Fitting a helical minibinder to the sheet of ribosomal protein bS6

The exposed face of a beta sheet poses an awkward chemical problem: a binder must cover greasy side chains while accommodating the charged ones beside them. The target here was small ribosomal subunit protein bS6 from an unclassified Candidatus Omnitrophota bacterium, and the starting binder was a helical protein of 79 residues. All structures were computed, and every effect on binding described here comes from a calculation rather than an experiment.

Target sequence: MKTENYEAMFIIKPDLEAGEKKKAIDLISDAITKDGGSIKDSAEWGKHRLAYKIKRFNDGLYILTHFNMPKDKVDKIKKIYNLNENILKTLIIIDENVTPSPQKTI

Starting binder: GEEEIIREIRRIIKGLEDNSESFLADVRRFLKRMRGYRDEYLEMIRRFLKRAEKDEEAYEIYRPIILVMFEEFLRELEQ

The predicted pose of the binder on its target:
């Protein structure tokens, strides 16, 4: 089974209560790990204004995740994320050069 | 010096807010000129810019992040 390194940007509803936010974040990681992937890092990048309204929201909470996963399972997790009402948008791209830690160094 | 860099960053922030299609070339040119300066921070922006240049969907998703990173950079330089 061939694996690849991915970078994903998740945008979730900006107004979730802590429990619902935790559930959304846990679903993001669980979908990856249940199908043979592994999380390298995952970080909240904060609430930001969207370029266009998604599901009536003008803002979203951005989560940047780096993971490794079998290539043939990526479409499956995309479908899982698309069906979740609290995940406004998912973008997954191949991370050809493993991205360093997402923590900012100012 | 730094006053010129600050002025260019303010222009970049405005261009990203205005979603100008011609603007990405200006951002790329600025980042190329800044090689050797704050490279750990700016390299993250360079990677996000490369992702944003892939297609329109990636651009719209990564543009707010790039904007925030330039805003933080500006705040640091102005202190």
């Amino acid at each position: 089974m061939k694996t690849e390194n991915y970078e994903a940007m998740f945008i979730i509803k900006p107004d979730l209560e802590a429990g619902e936010k935790k559930k959304a974040i846990d679903l993001i990681s669980d979908a990856i790990t249940k199908d043979g992937g592994s999380i390298k890092d995952s970080a909240e990048w904060g609430k930001h204004r969207l370029a266009y309204k998604i599901k009536r929201f003008n803002d979203g909470l951005y989560i940047l995740t780096h993971f490794n996963m079998p290539k043939d399972k990526v479409d499956k997790i995309k479908k899982i994320y698309n069906l979740n009402e609290n995940i406004l948008k998912t973008l997954i791209i191949i991370d050809e050069n493993v991205t360093p830690s997402p923590q900012k160094t100012i | 010096g730094e006053e010129e860099i600050i002025r260019e960053i303010r222009r970049i922030i405005k261009g990203l807010e205005d979603n100008s299609e011609s603007f990405l070339a200006d951002v790329r040119r600025f980042l190329k000129r800044m090689r050797g300066y704050r490279d750990e921070y700016l390299e993250m922006i360079r990677r996000f810019l490369k992702r944003a240049e892939k297609d329109e969907e990636a651009y719209e998703i990564y543009r707010p992040i790039i904007l925030v990173m330039f805003e933080e950079f500006l705040r640091e330089l102005e202190q």

The starting model laid the binder's third and fourth helices against the target. From the third, Phe48 rested on the target's Trp45 and Leu64, while Arg51 formed salt bridges with its Glu7 and Asp95. From the fourth, Ile61 and Tyr62 covered the target's Met9 and Leu91, and Glu57 paired with its Lys89. A script chose the mutations, and each variant was built on and compared with the best design so far, the incumbent.

The first variant put methionine in place of Ile61, alanine in place of Pro64, proline in place of Ile65 and leucine in place of Met69. Following these mutations, predicted binding was enhanced. Met61 kept isoleucine's contacts with the target's Met9, Lys89 and Leu91 and extended to Phe10, Ile11 and Thr90, as a longer, flexible chain might. Ala64 added the target's His48, Pro65 traded His48 for Met9, and Leu69 stayed on Trp45. The binder's Arg63 also gained a hydrogen bond to the backbone of the target's Arg49. No single mutation could be credited, and all four were carried forward.

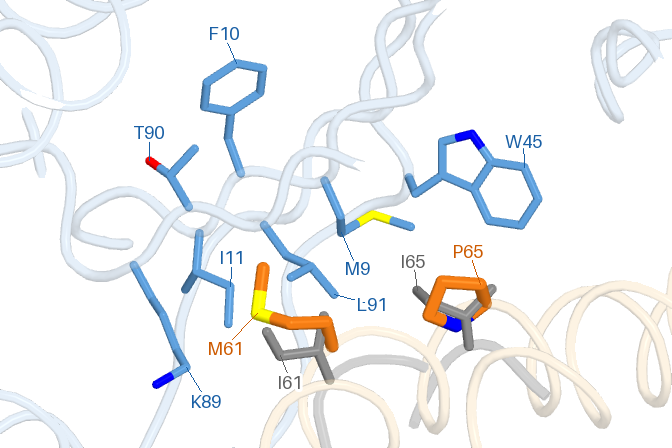
Methionine in place of Ile61 and proline in place of Ile65 near the target's Met9, Trp45 and Leu91, with old side chains gray, new ones orange and target residues blue. In every panel, a dashed line is a polar contact in that particular model; some don't hold up in repeat predictions, and the text doesn't count them.

Glutamate in place of the binder's Leu69 reduced modelled engagement of the target. Both side chains lay against the target's Trp45, but glutamate brought a carboxylate to an aromatic surface without gaining a salt bridge, probably a poor exchange for leucine's hydrocarbon. The binder's Pro65 also lost touch with the target's Tyr62. Leucine stayed.

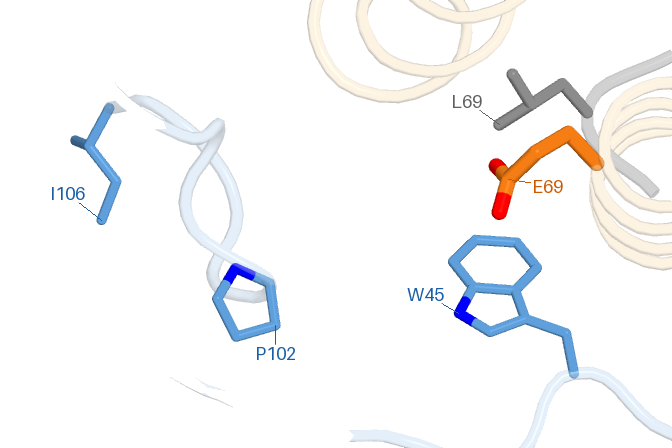
Glutamate in place of Leu69, with the target's Trp45, Pro102 and Ile106.

With phenylalanine in place of the binder's Met61, the complex was likely looser than the incumbent's. The ring reached the same target residues except Phe10. Hydrophobicity alone was evidently insufficient, and I suspect a rigid ring followed this surface less well than methionine could.

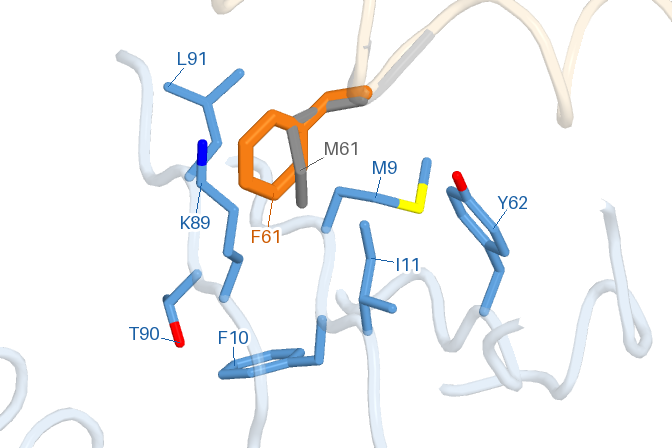
Phenylalanine in place of Met61, with the target's Met9, Phe10, Ile11 and Leu91.

After alanine was put in place of the binder's Leu67, predicted binding was greatly enhanced. Leucine had only grazed the target's His48, and alanine made no lasting contact at all. The gains lay on the third helix, where Tyr41 and Met44 met the target's Pro102 and Met44 also met Trp45. Removing bulk may have let the helices settle differently, although the local contacts did not explain so large an effect. This variant became the incumbent.

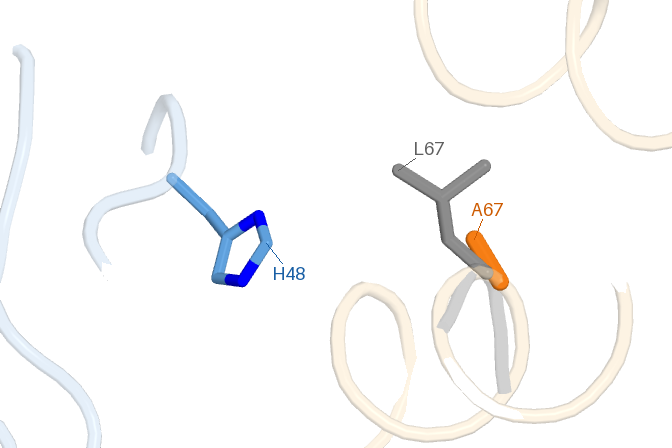
Alanine in place of Leu67, beside the target's His48.

Lysine in place of the binder's Met61, together with phenylalanine in place of Val68, sharply reduced computed engagement. No reliable binding arrangement emerged, so there were no new contacts to read. A positive charge on the patch around the target's Met9 and Leu91, close to Lys89, could have been costly, as could a large ring where valine had met Trp45. The two could not be separated.

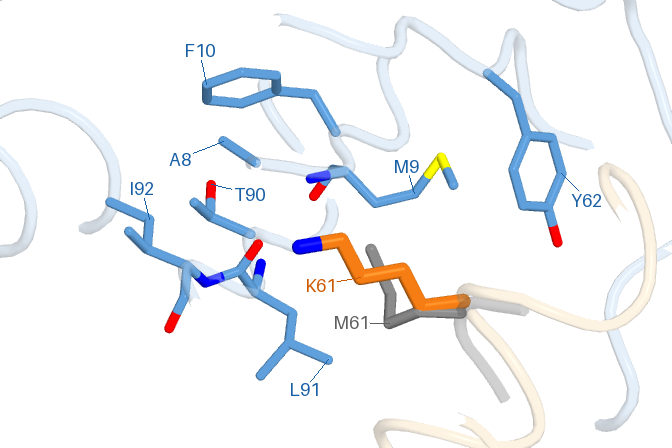
Lysine in place of Met61, overlaid on the earlier pose, with the target's Met9, Phe10, Thr90 and Leu91.

The complex bearing threonine in place of the binder's Val68 was likely much looser. Valine had packed against the target's Trp45, whereas threonine touched His48 and donated or accepted a hydrogen bond there. Elsewhere the binder gained a salt bridge from Arg47 to the target's Asp95, but Met61 lost the target's Phe10 and Thr90. Since threonine and valine are nearly the same size, the result suggested that nonpolar contact at this position was worth more than the added polar interactions.

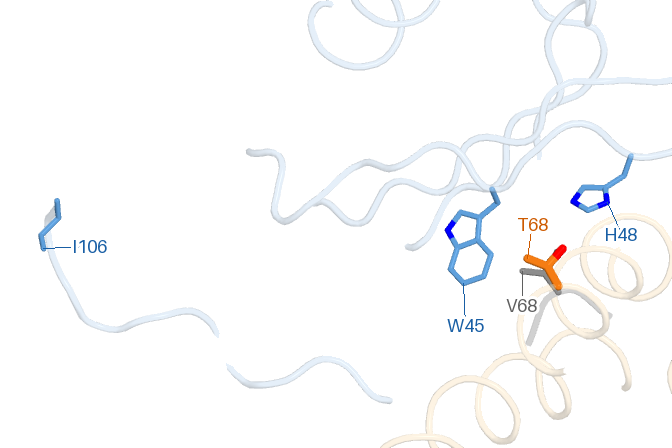
Threonine in place of Val68, with the target's Trp45 and His48.

The next variant had glycine in place of Ser22, alanine in place of Phe48, aspartate in place of Glu60 and leucine in place of Pro65. Predicted binding fell steeply. Position 22, in a loop, was away from the target either way, and Asp60 still touched the target's Tyr52. Ala48 gave up the contact with Trp45, while Leu65 exchanged the target's Tyr62 for Leu64, and the binder's Arg63 lost its backbone hydrogen bond. The missing aromatic ring was a plausible cause, but this combination could not establish it.

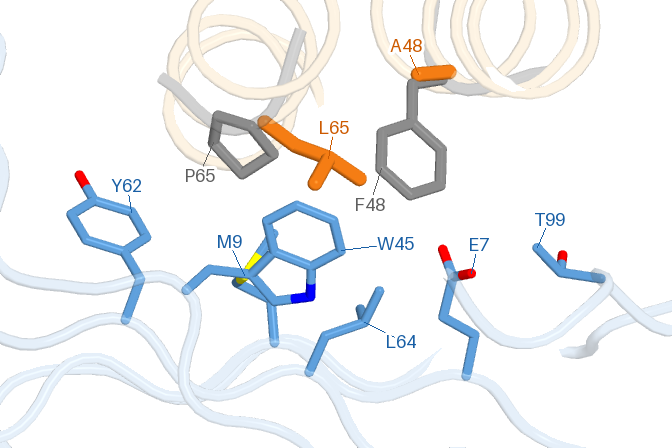
Leucine in place of Pro65 and alanine in place of Phe48, with the target's Met9, Trp45, Tyr62 and Leu64.

Aspartate in place of Glu60, paired with valine in place of the binder's Tyr62, left modelled engagement far below the incumbent's. Tyrosine had done two jobs, covering the target's Met9 and Leu91 with its ring and hydrogen bonding to Glu7. Valine held none of these contacts, Asp60 merely brushed the target's Ala51, and the binder adopted a different pose. Losing the tyrosine seemed the more serious change, though it was not tested alone.

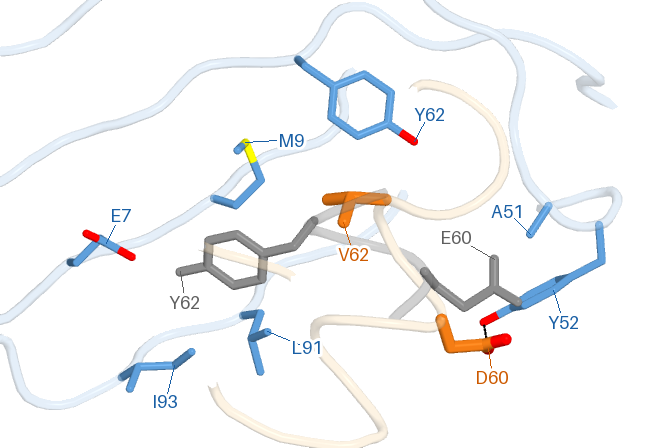
Valine in place of Tyr62 and aspartate in place of Glu60, with the target's Glu7, Met9, Ala51, Tyr52 and Leu91.

A binder with phenylalanine in place of Glu40 and arginine in place of Tyr62 was expected to form a much looser complex. Glu40 had touched Gln103 in the target's tail. Arginine might in principle have paired with the target's Glu7, but it would also have put charge where the tyrosine ring covered Met9 and Leu91. The calculation found no trustworthy pose, so that reading remained conjecture.

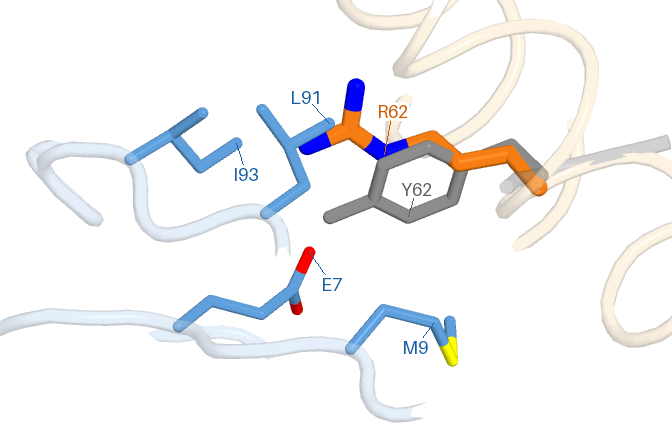
Arginine in place of Tyr62, overlaid on the earlier pose, with the target's Glu7, Met9, Leu91 and Ile93.

With alanine in place of the binder's Phe48 as the only mutation, predicted binding was greatly reduced. The contact with the target's Trp45 disappeared and nothing else changed appreciably. This isolated the value of the phenylalanine, whose ring presumably covered a part of the tryptophan that a methyl group could not reach. It could also account for much of the loss in the earlier combination containing Ala48.

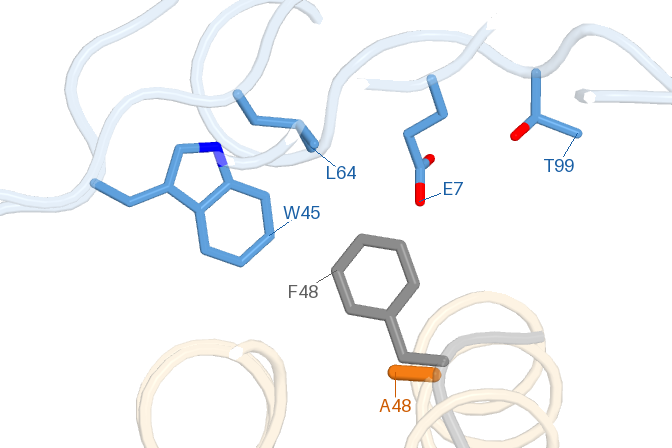
Alanine in place of Phe48, with the target's Glu7, Trp45 and Leu64.

Alanine in place of Phe48 was then combined with aspartate in place of Met61, phenylalanine in place of Ala64 and tryptophan in place of Pro65. Computed engagement dropped far below the incumbent's. The pose shifted, with Phe64 lying on the target's Ala51, Tyr52 and Ile54, and Trp65 on its Met9, Leu64 and Leu91. Asp61 formed a salt bridge with the target's Lys89 but abandoned most of methionine's packing, and the binder's Arg51 lost its pairing with Glu7. New aromatic contacts did not rescue a design already lacking Phe48.

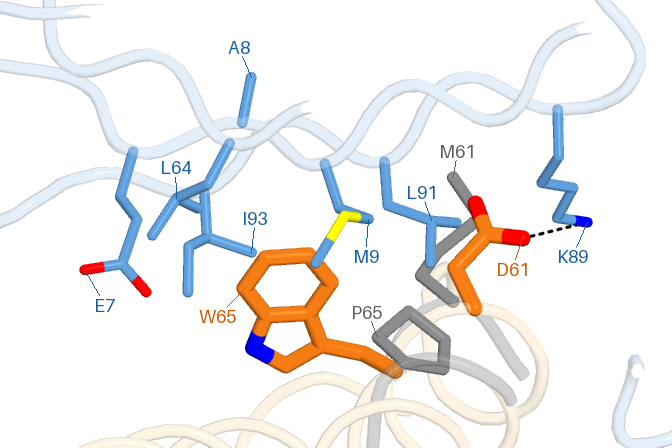
Aspartate in place of Met61 and tryptophan in place of Pro65, with the old binder overlaid on the new pose and the target's Met9, Leu64, Lys89 and Leu91.

Another variant carried tryptophan in place of Arg47, leucine in place of Phe48, arginine in place of Glu60 and alanine in place of Met61. Its complex was likely far looser. Arg47 had hydrogen bonded to the backbone of the target's Asn97, and the other residues had packed on Trp45, Tyr52 and the patch around Met9. Shrinking two hydrophobic anchors at once may have been too much, but without a dependable pose I could not apportion the loss.

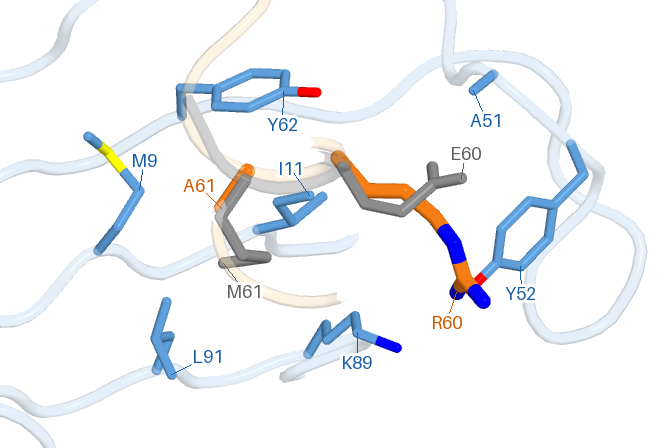
Alanine in place of Met61 and arginine in place of Glu60, overlaid on the earlier pose, with the target's Met9, Ala51, Tyr52 and Leu91.

Following the introduction of asparagine in place of Phe48 and tryptophan in place of Met61, predicted binding was much weaker. Again the binder could not be placed with confidence. A small polar amide would be a poor cover for the target's Trp45, and tryptophan is bulkier still than the phenylalanine already tried at binder position 61. Either mutation could have contributed.

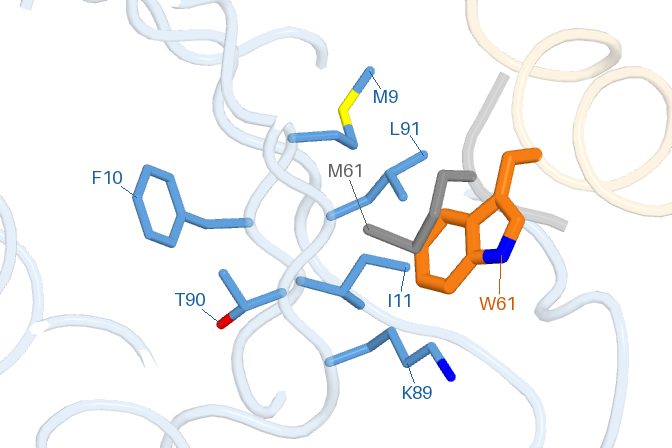
Tryptophan in place of Met61, with the target's Met9, Ile11, Lys89 and Leu91.

Lysine in place of Phe48, with valine in place of Ala58, greatly reduced modelled engagement. Lys48 formed a salt bridge with the target's Glu7, and Val58 packed on Leu91, which alanine had scarcely reached. However, both position 48 and the binder's Met44 lost contact with the target's Trp45, and the third helix let go of Pro102. The new ion pair apparently did not repay the lost packing.

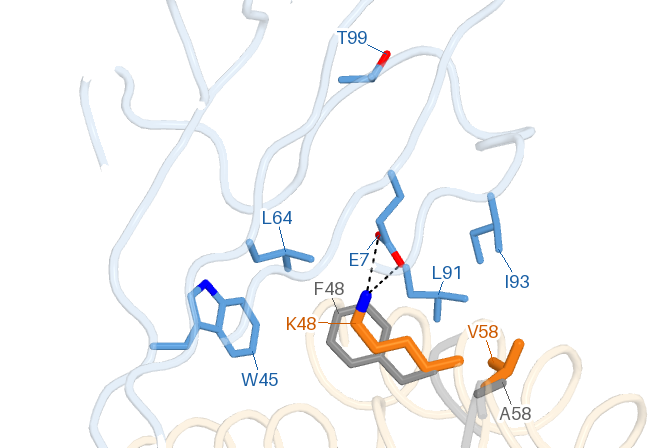
Lysine in place of Phe48 and valine in place of Ala58, with the target's Glu7, Trp45 and Leu91.

The complex with arginine in place of Tyr59 and aspartate in place of Glu60 was likely tighter than the incumbent's. Neither residue at binder position 59 made steady contact with the target. The shorter Asp60 touched the target's Ala51 as well as Tyr52, and the binder's Val68 picked up His48, while Met61 lost Phe10 and Thr90. These modest shifts did not clearly explain the gain. Both mutations were carried forward, and the earlier losses in variants containing Asp60 now looked more attributable to the mutations accompanying it.

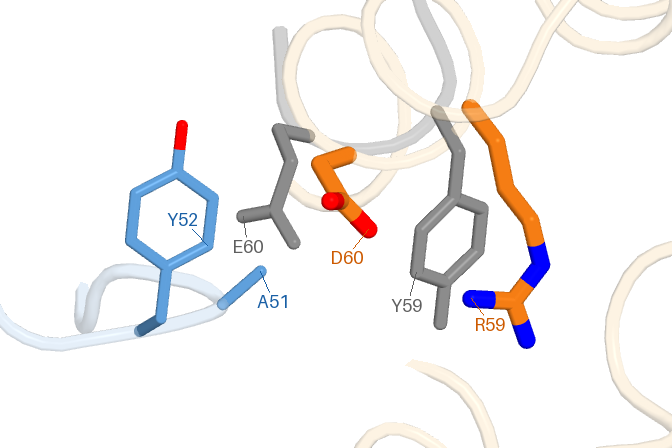
Aspartate in place of Glu60 and arginine in place of Tyr59, with the target's Ala51 and Tyr52.

The new incumbent then received lysine in place of Arg47, tyrosine in place of Phe48, phenylalanine in place of Arg51 and serine in place of Asp60. Predicted binding was greatly reduced. Phe51 kept the contact with the target's Ile93 but surrendered the salt bridges to Glu7 and Asp95, which Lys47 took over. Tyr48 stayed on Trp45 and hydrogen bonded to Glu7, Ser60 lost Ala51, and the binder's Met44 left Trp45. Supplying the same charge pairs from another position was evidently insufficient in this combination, though no one mutation could be blamed.

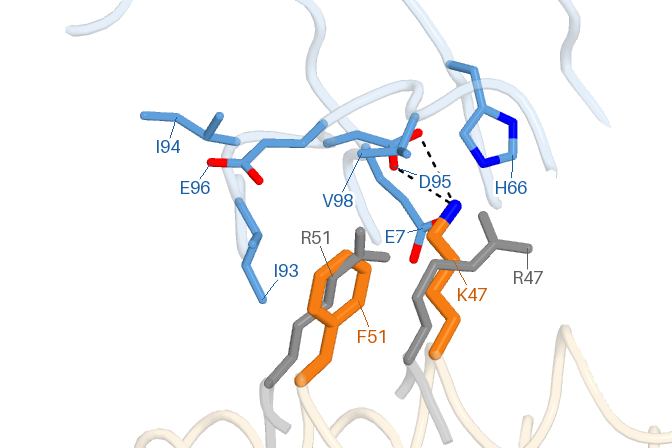
Lysine in place of Arg47 and phenylalanine in place of Arg51, with the target's Glu7, Ile93 and Asp95.

Tyrosine in place of the binder's Val68 lowered computed engagement. It touched the target's Trp45 and His48, just as valine had, so the contacts offered little explanation. Taken with the threonine result, it suggested a preference for a compact, wholly nonpolar side chain. Valine was retained.

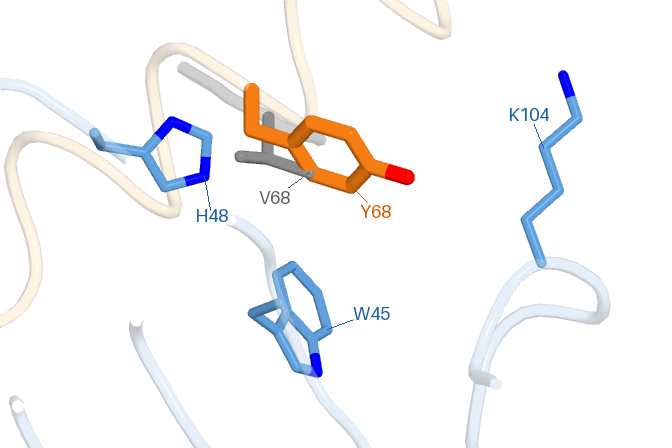
Tyrosine in place of Val68, with the target's Trp45 and His48.

The best design overall was therefore the one that introduced Arg59 and Asp60, on top of Met61, Ala64, Pro65, Ala67 and Leu69. Its modelled interface was confident, and it was predicted to bind far better than the starting design.

Final binder: GEEEIIREIRRIIKGLEDNSESFLADVRRFLKRMRGYRDEYLEMIRRFLKRAEKDEEARDMYRAPIAVLFEEFLRELEQ

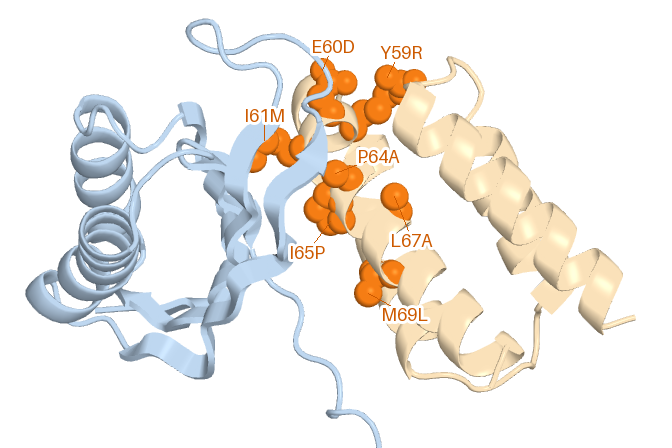
The final complex, with the target pale blue, the binder pale orange and side chains that differ from the start shown as orange spheres.

For this target, the predictions favored nonpolar cover over two neighboring patches. Around the target's Trp45, that meant an aromatic ring at binder position 48, compact valine at 68 and leucine at 69, supported by Met44. Over the target's Met9 and Leu91, it meant flexible methionine at binder position 61 and tyrosine at 62, which also hydrogen bonded to Glu7. Small residues at 64 and 65 lay against the target's Tyr62, though their separate contributions were never isolated, and alanine was strongly preferred to leucine at 67.

Around this core, the favored design paired Arg51 with the target's Glu7 and Asp95, Glu57 with its Lys89, and Arg63 with the backbone of its Arg49, while Asp60 lay against its Ala51 and Tyr52. The predictions argued against removing the ring at binder position 48, putting a ring at 61 or 68, or making 68 or 69 polar, and both variants that gave up the binder's Tyr62 fared badly. Extra salt bridges and hydrogen bonds repeatedly failed to compensate when the hydrophobic packing was lost.